Student: The target is the addiction module toxin RelE from Mesotoga: MSYRISFTRLSKRQHEKLDTTVKNRIDKSFRQLVDYYDGKARERPDVKSLSGKYNGLLRMRVGDYRIIFQIRGDEFVILVVQIVKRGDAYR

The starting antibody Fv is: VH: EVQLVQSGAEVKKPGESLKISCKGSGYDFTYYNIGWVRQMPGKGLEWMGIIYLGDDDTRYSPSFQGQVTISADKSITTAYLQWSSLKASDTAMYYCARVNDHGSFDYWGQGTLVTVSS VL: DIVMTQTPLSSPVTLGQPASISCRSSQSVLDEFDDYLLSWLQQRPGQPPRLLIYDATTRYSGVPDRFSGSGAGTDFTLKISRVEAEDVGVYYCMQALEEEYTFGGGTKVEIK

Predicted starting complex, target first:
């Protein structure tokens, strides 16, 4: 079985609004994430378990963006919960 | 593999303009940001500003806002730092550096020495 | 902006002995995703800076294990467990939490 990327309603809108260059980079990172959870990747992606308000979720860092996601192992799904830009309040 | 190669040393007079370059190679240029860092002779590092190549935005340190222009030409994978009117106090080493996903500068150019004297 | 204060300004060290460099930020450099956006750079004489440590504690690829980073909140430390001749240079901490990235003033490590 192979993992697939799924989106919440919020993260789908966030993904659709990305500039093309950013979207391509993030989509490439999704393929790397799938390869990792499928057991096909050599390198561990930049993934970390979160606490606090995101407790039980994971984040992956891609440029200025943070991909907040959850692994649904029984369904072979990587559920993207949010796609957020780091430091947007400072720009 | 990943390289940032900067243009050569410059000797200039006050009031002259200057544009120095930083060419990135060995990676997807628009996937990463480029920051510029000044080091005055015998002094520490100063962040000047950054260009966000993914969305064509720039940000400047307050100390350098209005003093320099940061730009890029994505077709030749090159970032630029430029002055419209140099001052003697602009004499320094200038570095470009690539910003990684964790916000640190993982690759640095070799530096461009700019000397401004009358 | 976030002010980064480094101590000491100069650290003369006997070869093979440890060195410890402190960096204090004027406010926390912890982001909302539990990452400390604090890195350490090394600048050898006549060379550009190079990355040693990111995320306060993570050694960058190719950096010897005698370099270690620690700290949390506003107080961070770079340690060199056994100083070698090639470790001579100036060490900088840097924060990347705010888009106005700031450097510490630098700490010169030299052999006495």

What is the site like?

Tutor: It is largely basic. Light-chain D35 pairs with target K48, R59 and R61, heavy-chain D101 pairs with target R25, and light-chain F33 rests against target Y54, I68 and V84. Numbering is sequential along each chain, and residues without a chain label are the target's. All structures and binding outcomes here are computed, not measured.

Student: With the start as our reference, what does heavy-chain Y31K do? The tyrosine lies against T21 and R25.

Tutor: Predicted affinity is much lower. Lysine keeps the packing and backbone hydrogen bond with R25, but loses T21 and approaches K28. Like-charge repulsion probably compounds the loss of the ring.

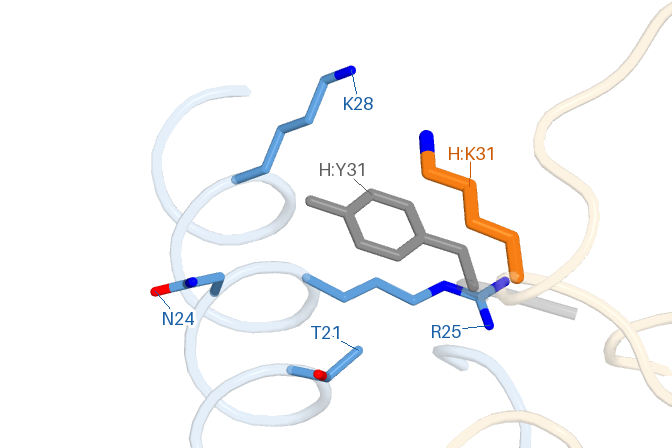
Heavy-chain Y31K, with the old side chain gray, the new one orange, and target T21, R25 and K28 blue. Dashes in these pictures mark polar contacts in a single prediction; only those that persist from model to model count as bonds in the text.

Student: What about heavy-chain Y52W with light-chain E98Q? The tyrosine contacts D64 and R91, the glutamate Y90.

Tutor: Predicted affinity is essentially unchanged, so the reference stays. Tryptophan leans on K85 instead, while glutamine retains Y90, suggesting an even trade.

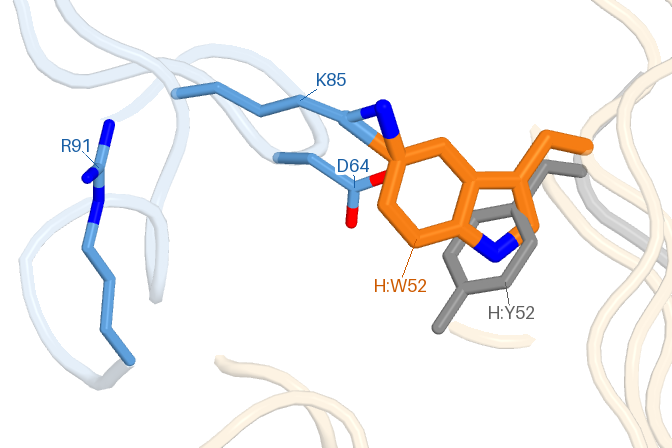
Heavy-chain Y52W beside target D64, K85 and R91.

Student: Heavy-chain R59 hydrogen-bonds to the backbone of Y90. How does R59V fare there?

Tutor: It is predicted to impair binding. Valine, short and nonpolar, cannot supply that bond, and light-chain E98 also loses Y90. Both losses may contribute.

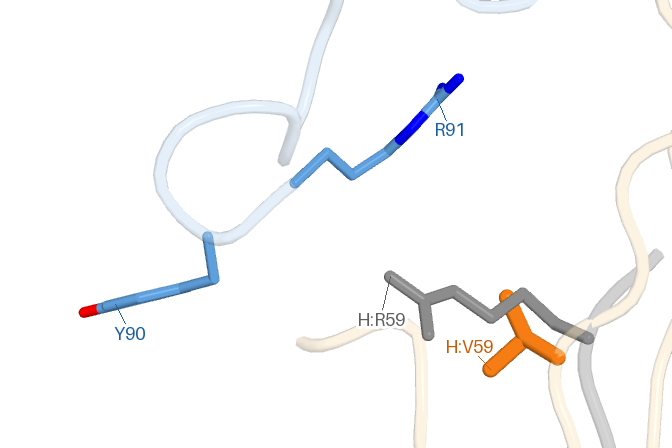
Heavy-chain R59V with target Y90 and R91.

Student: And heavy-chain G54H with light-chain E98Q? The glycine only grazes D19, T21 and V22, and the glutamate sits against Y90.

Tutor: Predicted affinity is higher, and this variant becomes the reference. Histidine hydrogen-bonds to D19 and covers T21 and V22, although heavy-chain D55 loses its salt bridge to K85. Glutamine simply keeps Y90. Filling the space beside glycine is a plausible reason, but neither substitution is isolated.

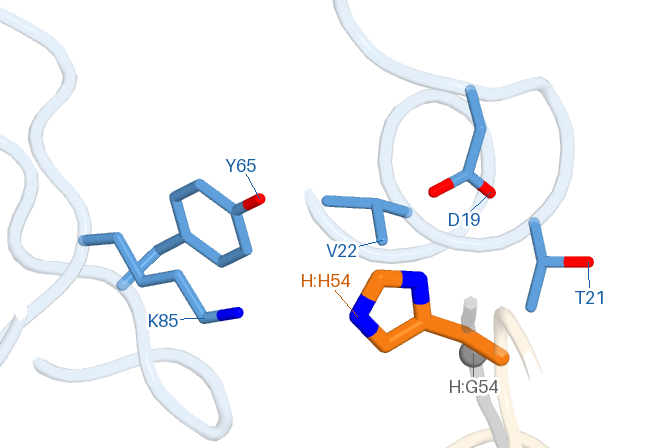
Heavy-chain G54H near target D19, T21 and V22.

Student: Suppose heavy-chain Y31A joins light-chain D35Y and D55I. The tyrosine contacts T21 and R25; both aspartates pair with R61, and light-chain D35 also with K48 and target R59.

Tutor: Predicted affinity is far lower. No reliable bound arrangement emerges, so the new contacts are unknown. Removing two acids from a basic patch is a likely cause.

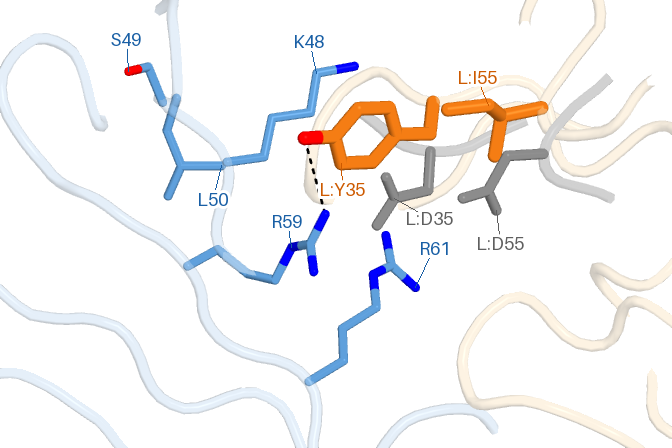
Light-chain D35Y and D55I with target K48, R59 and R61.

Student: What of heavy-chain Y31W with light-chain T57S and A96S? The tyrosine meets T21 and R25, the threonine has no lasting contact, and the alanine's backbone bonds to R86.

Tutor: Together they are predicted to improve binding, and all three enter the reference. Tryptophan lies against R25 and K28, serine keeps the R86 bond, and light-chain S57 stays off the target. Heavy-chain D57 loses its R91 salt bridge. A broad ring may suit long basic side chains, though this variant cannot assign credit.

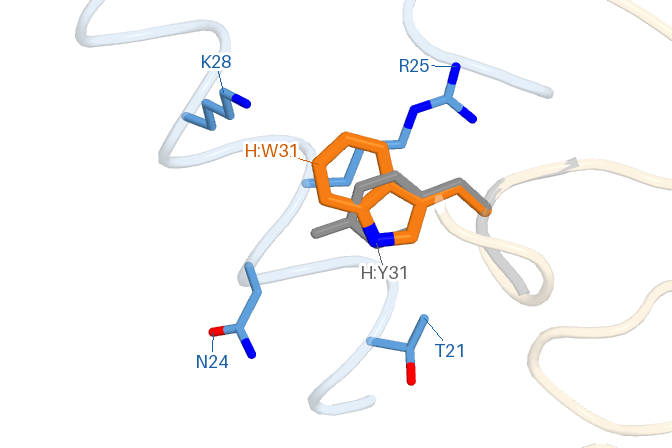
Heavy-chain Y31W beside target T21, R25 and K28.

Student: How about heavy-chain W31Y with light-chain Y60A and S96G? The tryptophan covers R25 and K28, the light-chain tyrosine has no stable partner, and the serine bonds to R86.

Tutor: This variant has lower predicted affinity. The restored tyrosine trades K28 for T21, alanine makes no steady contact, and glycine preserves the backbone bond. These contacts do not explain the decline.

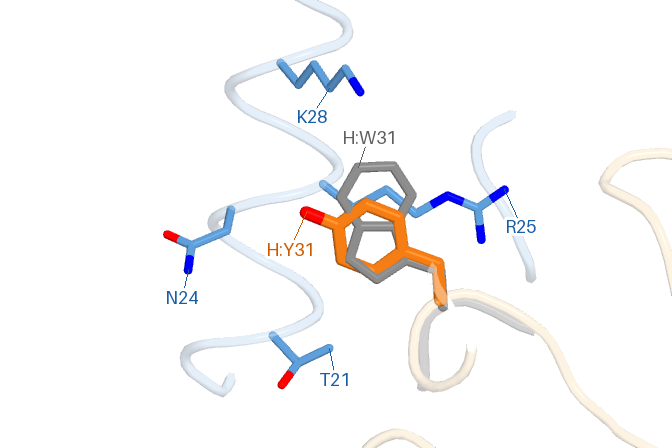
Heavy-chain W31Y with target T21, R25 and K28.

Student: Heavy-chain Y32 rests on R25, and heavy-chain Y52 on D64. What follows from Y32F and Y52I?

Tutor: The pair is predicted to impair binding. Phenylalanine only brushes R25, and isoleucine has no consistent partner. Reduced packing at either position could be responsible.

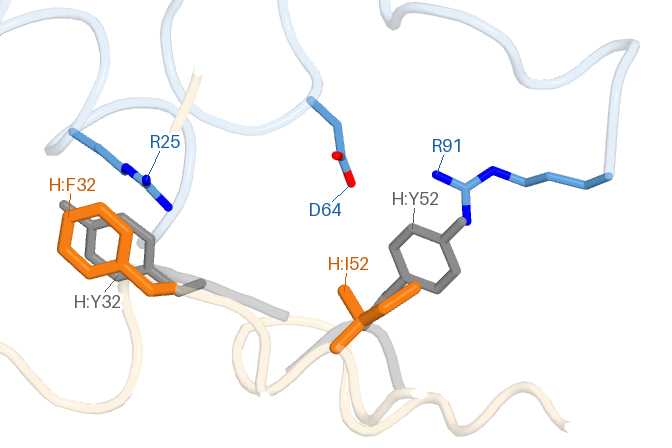
Heavy-chain Y52I and Y32F near target R25, D64 and R91.

Student: What about heavy-chain W31Y, beside R25 and K28, with light-chain D35E, where aspartate bridges target K48, R59 and R61?

Tutor: Predicted affinity is much lower. Tyrosine returns to T21 and R25. Glutamate keeps both arginines but exchanges K48 for R66, and light-chain L97 loses its backbone bond to R86. The longer acid may fit poorly despite having the same charge.

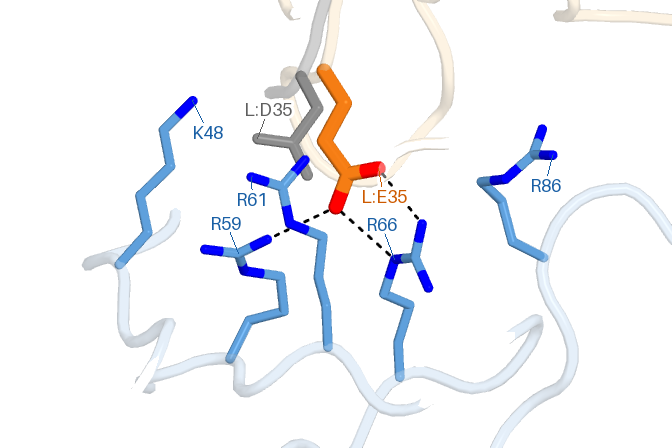
Light-chain D35E among target K48, R59, R61 and R66.

Student: And heavy-chain W31Y alone, replacing the ring against R25 and K28?

Tutor: Predicted affinity is about the same, and the reference keeps tryptophan. Tyrosine again contacts T21 and R25, so either ring seems adequate. That points to the light-chain substitutions in the earlier variants containing this reversal, most clearly D35E.

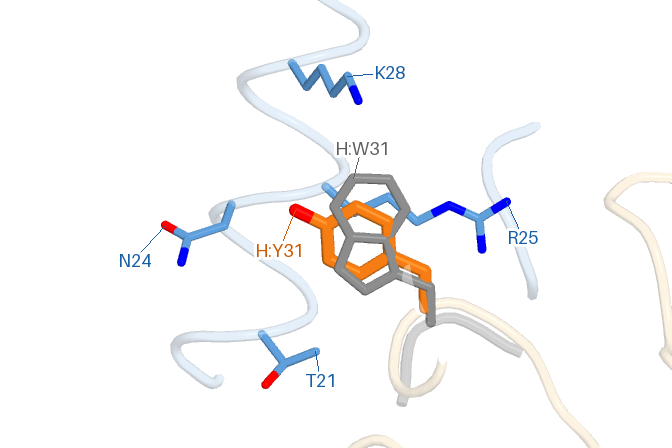
Heavy-chain W31Y near target T21, N24, R25 and K28.

Student: What do light-chain D35T, D55Y and L97A do? The aspartates engage the basic patch around R61, while the leucine bonds to R86 and touches Y90.

Tutor: They are predicted to impair binding severely, leaving no trustworthy pose to inspect. Losing the same two acids again suggests that their charge matters, though the leucine may matter too.

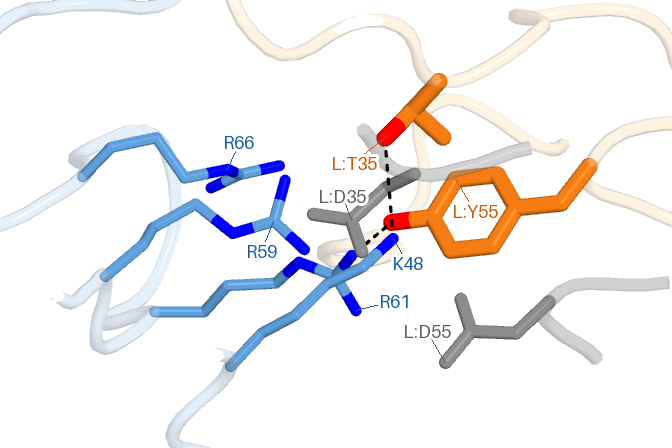
Light-chain D35T and D55Y with target K48, R59 and R61.

Student: And light-chain E32R, D34G and S96N? The glutamate skims Y54, A89 and Y90, the aspartate hydrogen-bonds to K48 and S51, and the serine to R86.

Tutor: Predicted affinity is lower. Arginine reaches the K85 backbone and asparagine keeps R86, but glycine retains only K48. Light-chain L97 also lets go of R86 and Y90. Those losses, with the missing S51 bonds, probably outweigh the gains.

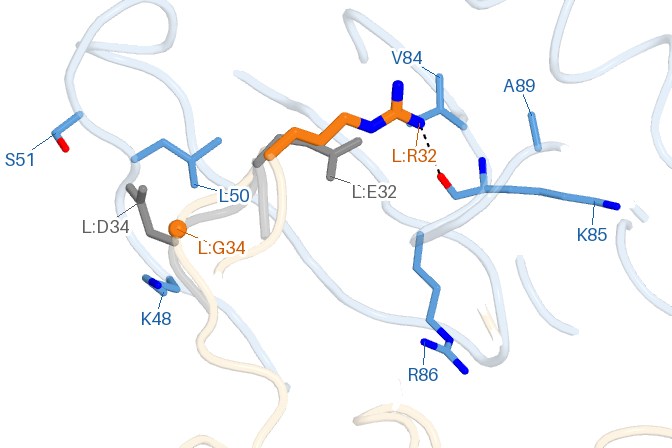
Light-chain E32R and D34G near target K48, S51 and K85.

Student: What if that glutamate, at the edge of Y54, A89 and Y90, changes alone through light-chain E32F?

Tutor: The result is far lower predicted affinity. Phenylalanine merely skims the same residues, while R86 loses its bond to light-chain L97 and gains one to light-chain Y101. The direct contacts leave so large an effect unexplained; charge or loop shape might be involved.

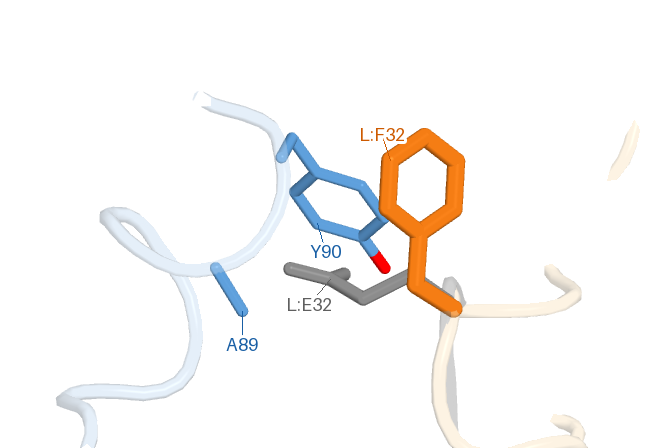
Light-chain E32F beside target A89 and Y90.

Student: How does heavy-chain Y52E fare, replacing the ring against D64?

Tutor: It is predicted to improve binding and joins the reference. Glutamate forms a salt bridge with K85, and heavy-chain H54 gains packing against D19. These apparently outweigh new like-charge neighbors, including glutamate's own approach to D64.

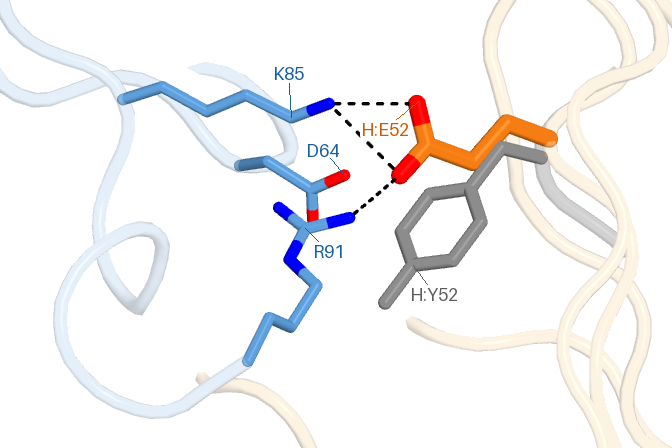
Heavy-chain Y52E with target D64, K85 and R91.

Student: What about heavy-chain W31Y and E52H with light-chain S96G? The tryptophan covers R25 and K28, the glutamate pairs with K85, and the serine bonds to R86.

Tutor: Predicted affinity is much lower. Tyrosine resumes its usual contacts and glycine keeps R86, but histidine hardly reaches D64 or K85, and light-chain L97 loses R86 and Y90. The missing salt bridge is a likely contributor, though it is not isolated.

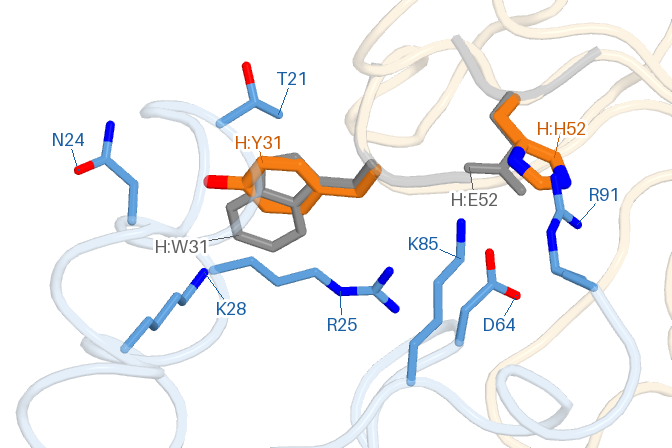
Heavy-chain W31Y and E52H near target R25, K28, D64 and K85.

Student: Which design is best overall?

Tutor: The one carrying heavy-chain Y31W, Y52E and G54H with light-chain T57S, A96S and E98Q. Its predicted affinity is far higher than the start's, and its interface is confidently modelled.

Its sequence is: VH: EVQLVQSGAEVKKPGESLKISCKGSGYDFTWYNIGWVRQMPGKGLEWMGIIELHDDDTRYSPSFQGQVTISADKSITTAYLQWSSLKASDTAMYYCARVNDHGSFDYWGQGTLVTVSS VL: DIVMTQTPLSSPVTLGQPASISCRSSQSVLDEFDDYLLSWLQQRPGQPPRLLIYDASTRYSGVPDRFSGSGAGTDFTLKISRVEAEDVGVYYCMQSLQEEYTFGGGTKVEIK

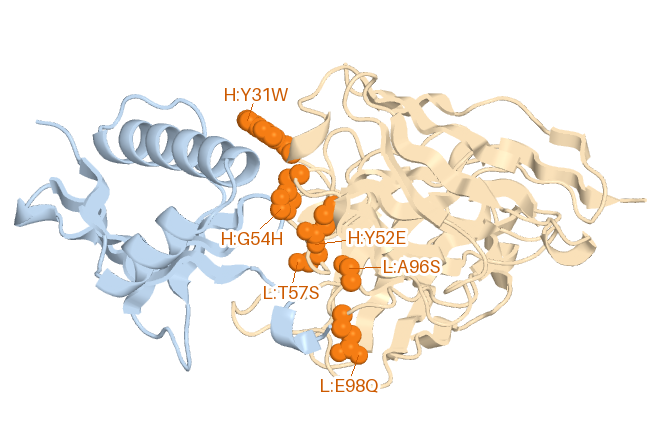
The final complex, with the target pale blue, the binder pale orange, and side chains that differ from the start as orange spheres.

Student: So what does this target want from a binder?

Tutor: The predictions favor well-placed acids: aspartate specifically at light-chain 35, glutamate at heavy-chain 52 facing K85, and probably the existing acids at light-chain 32, 34 and 55. They also favor tyrosine or tryptophan at heavy-chain 31 against R25, arginine over valine at heavy-chain 59, and, less certainly, histidine at heavy-chain 54 beside D19. Heavy-chain D101 and light-chain F33 make broad contacts, but no variant tests them.

The predictions argue against lysine at heavy-chain 31, phenylalanine at light-chain 32, and lengthening or removing the acid at light-chain 35. Disturbing light-chain L97's hold on R86 also repeatedly accompanies lower predicted affinity.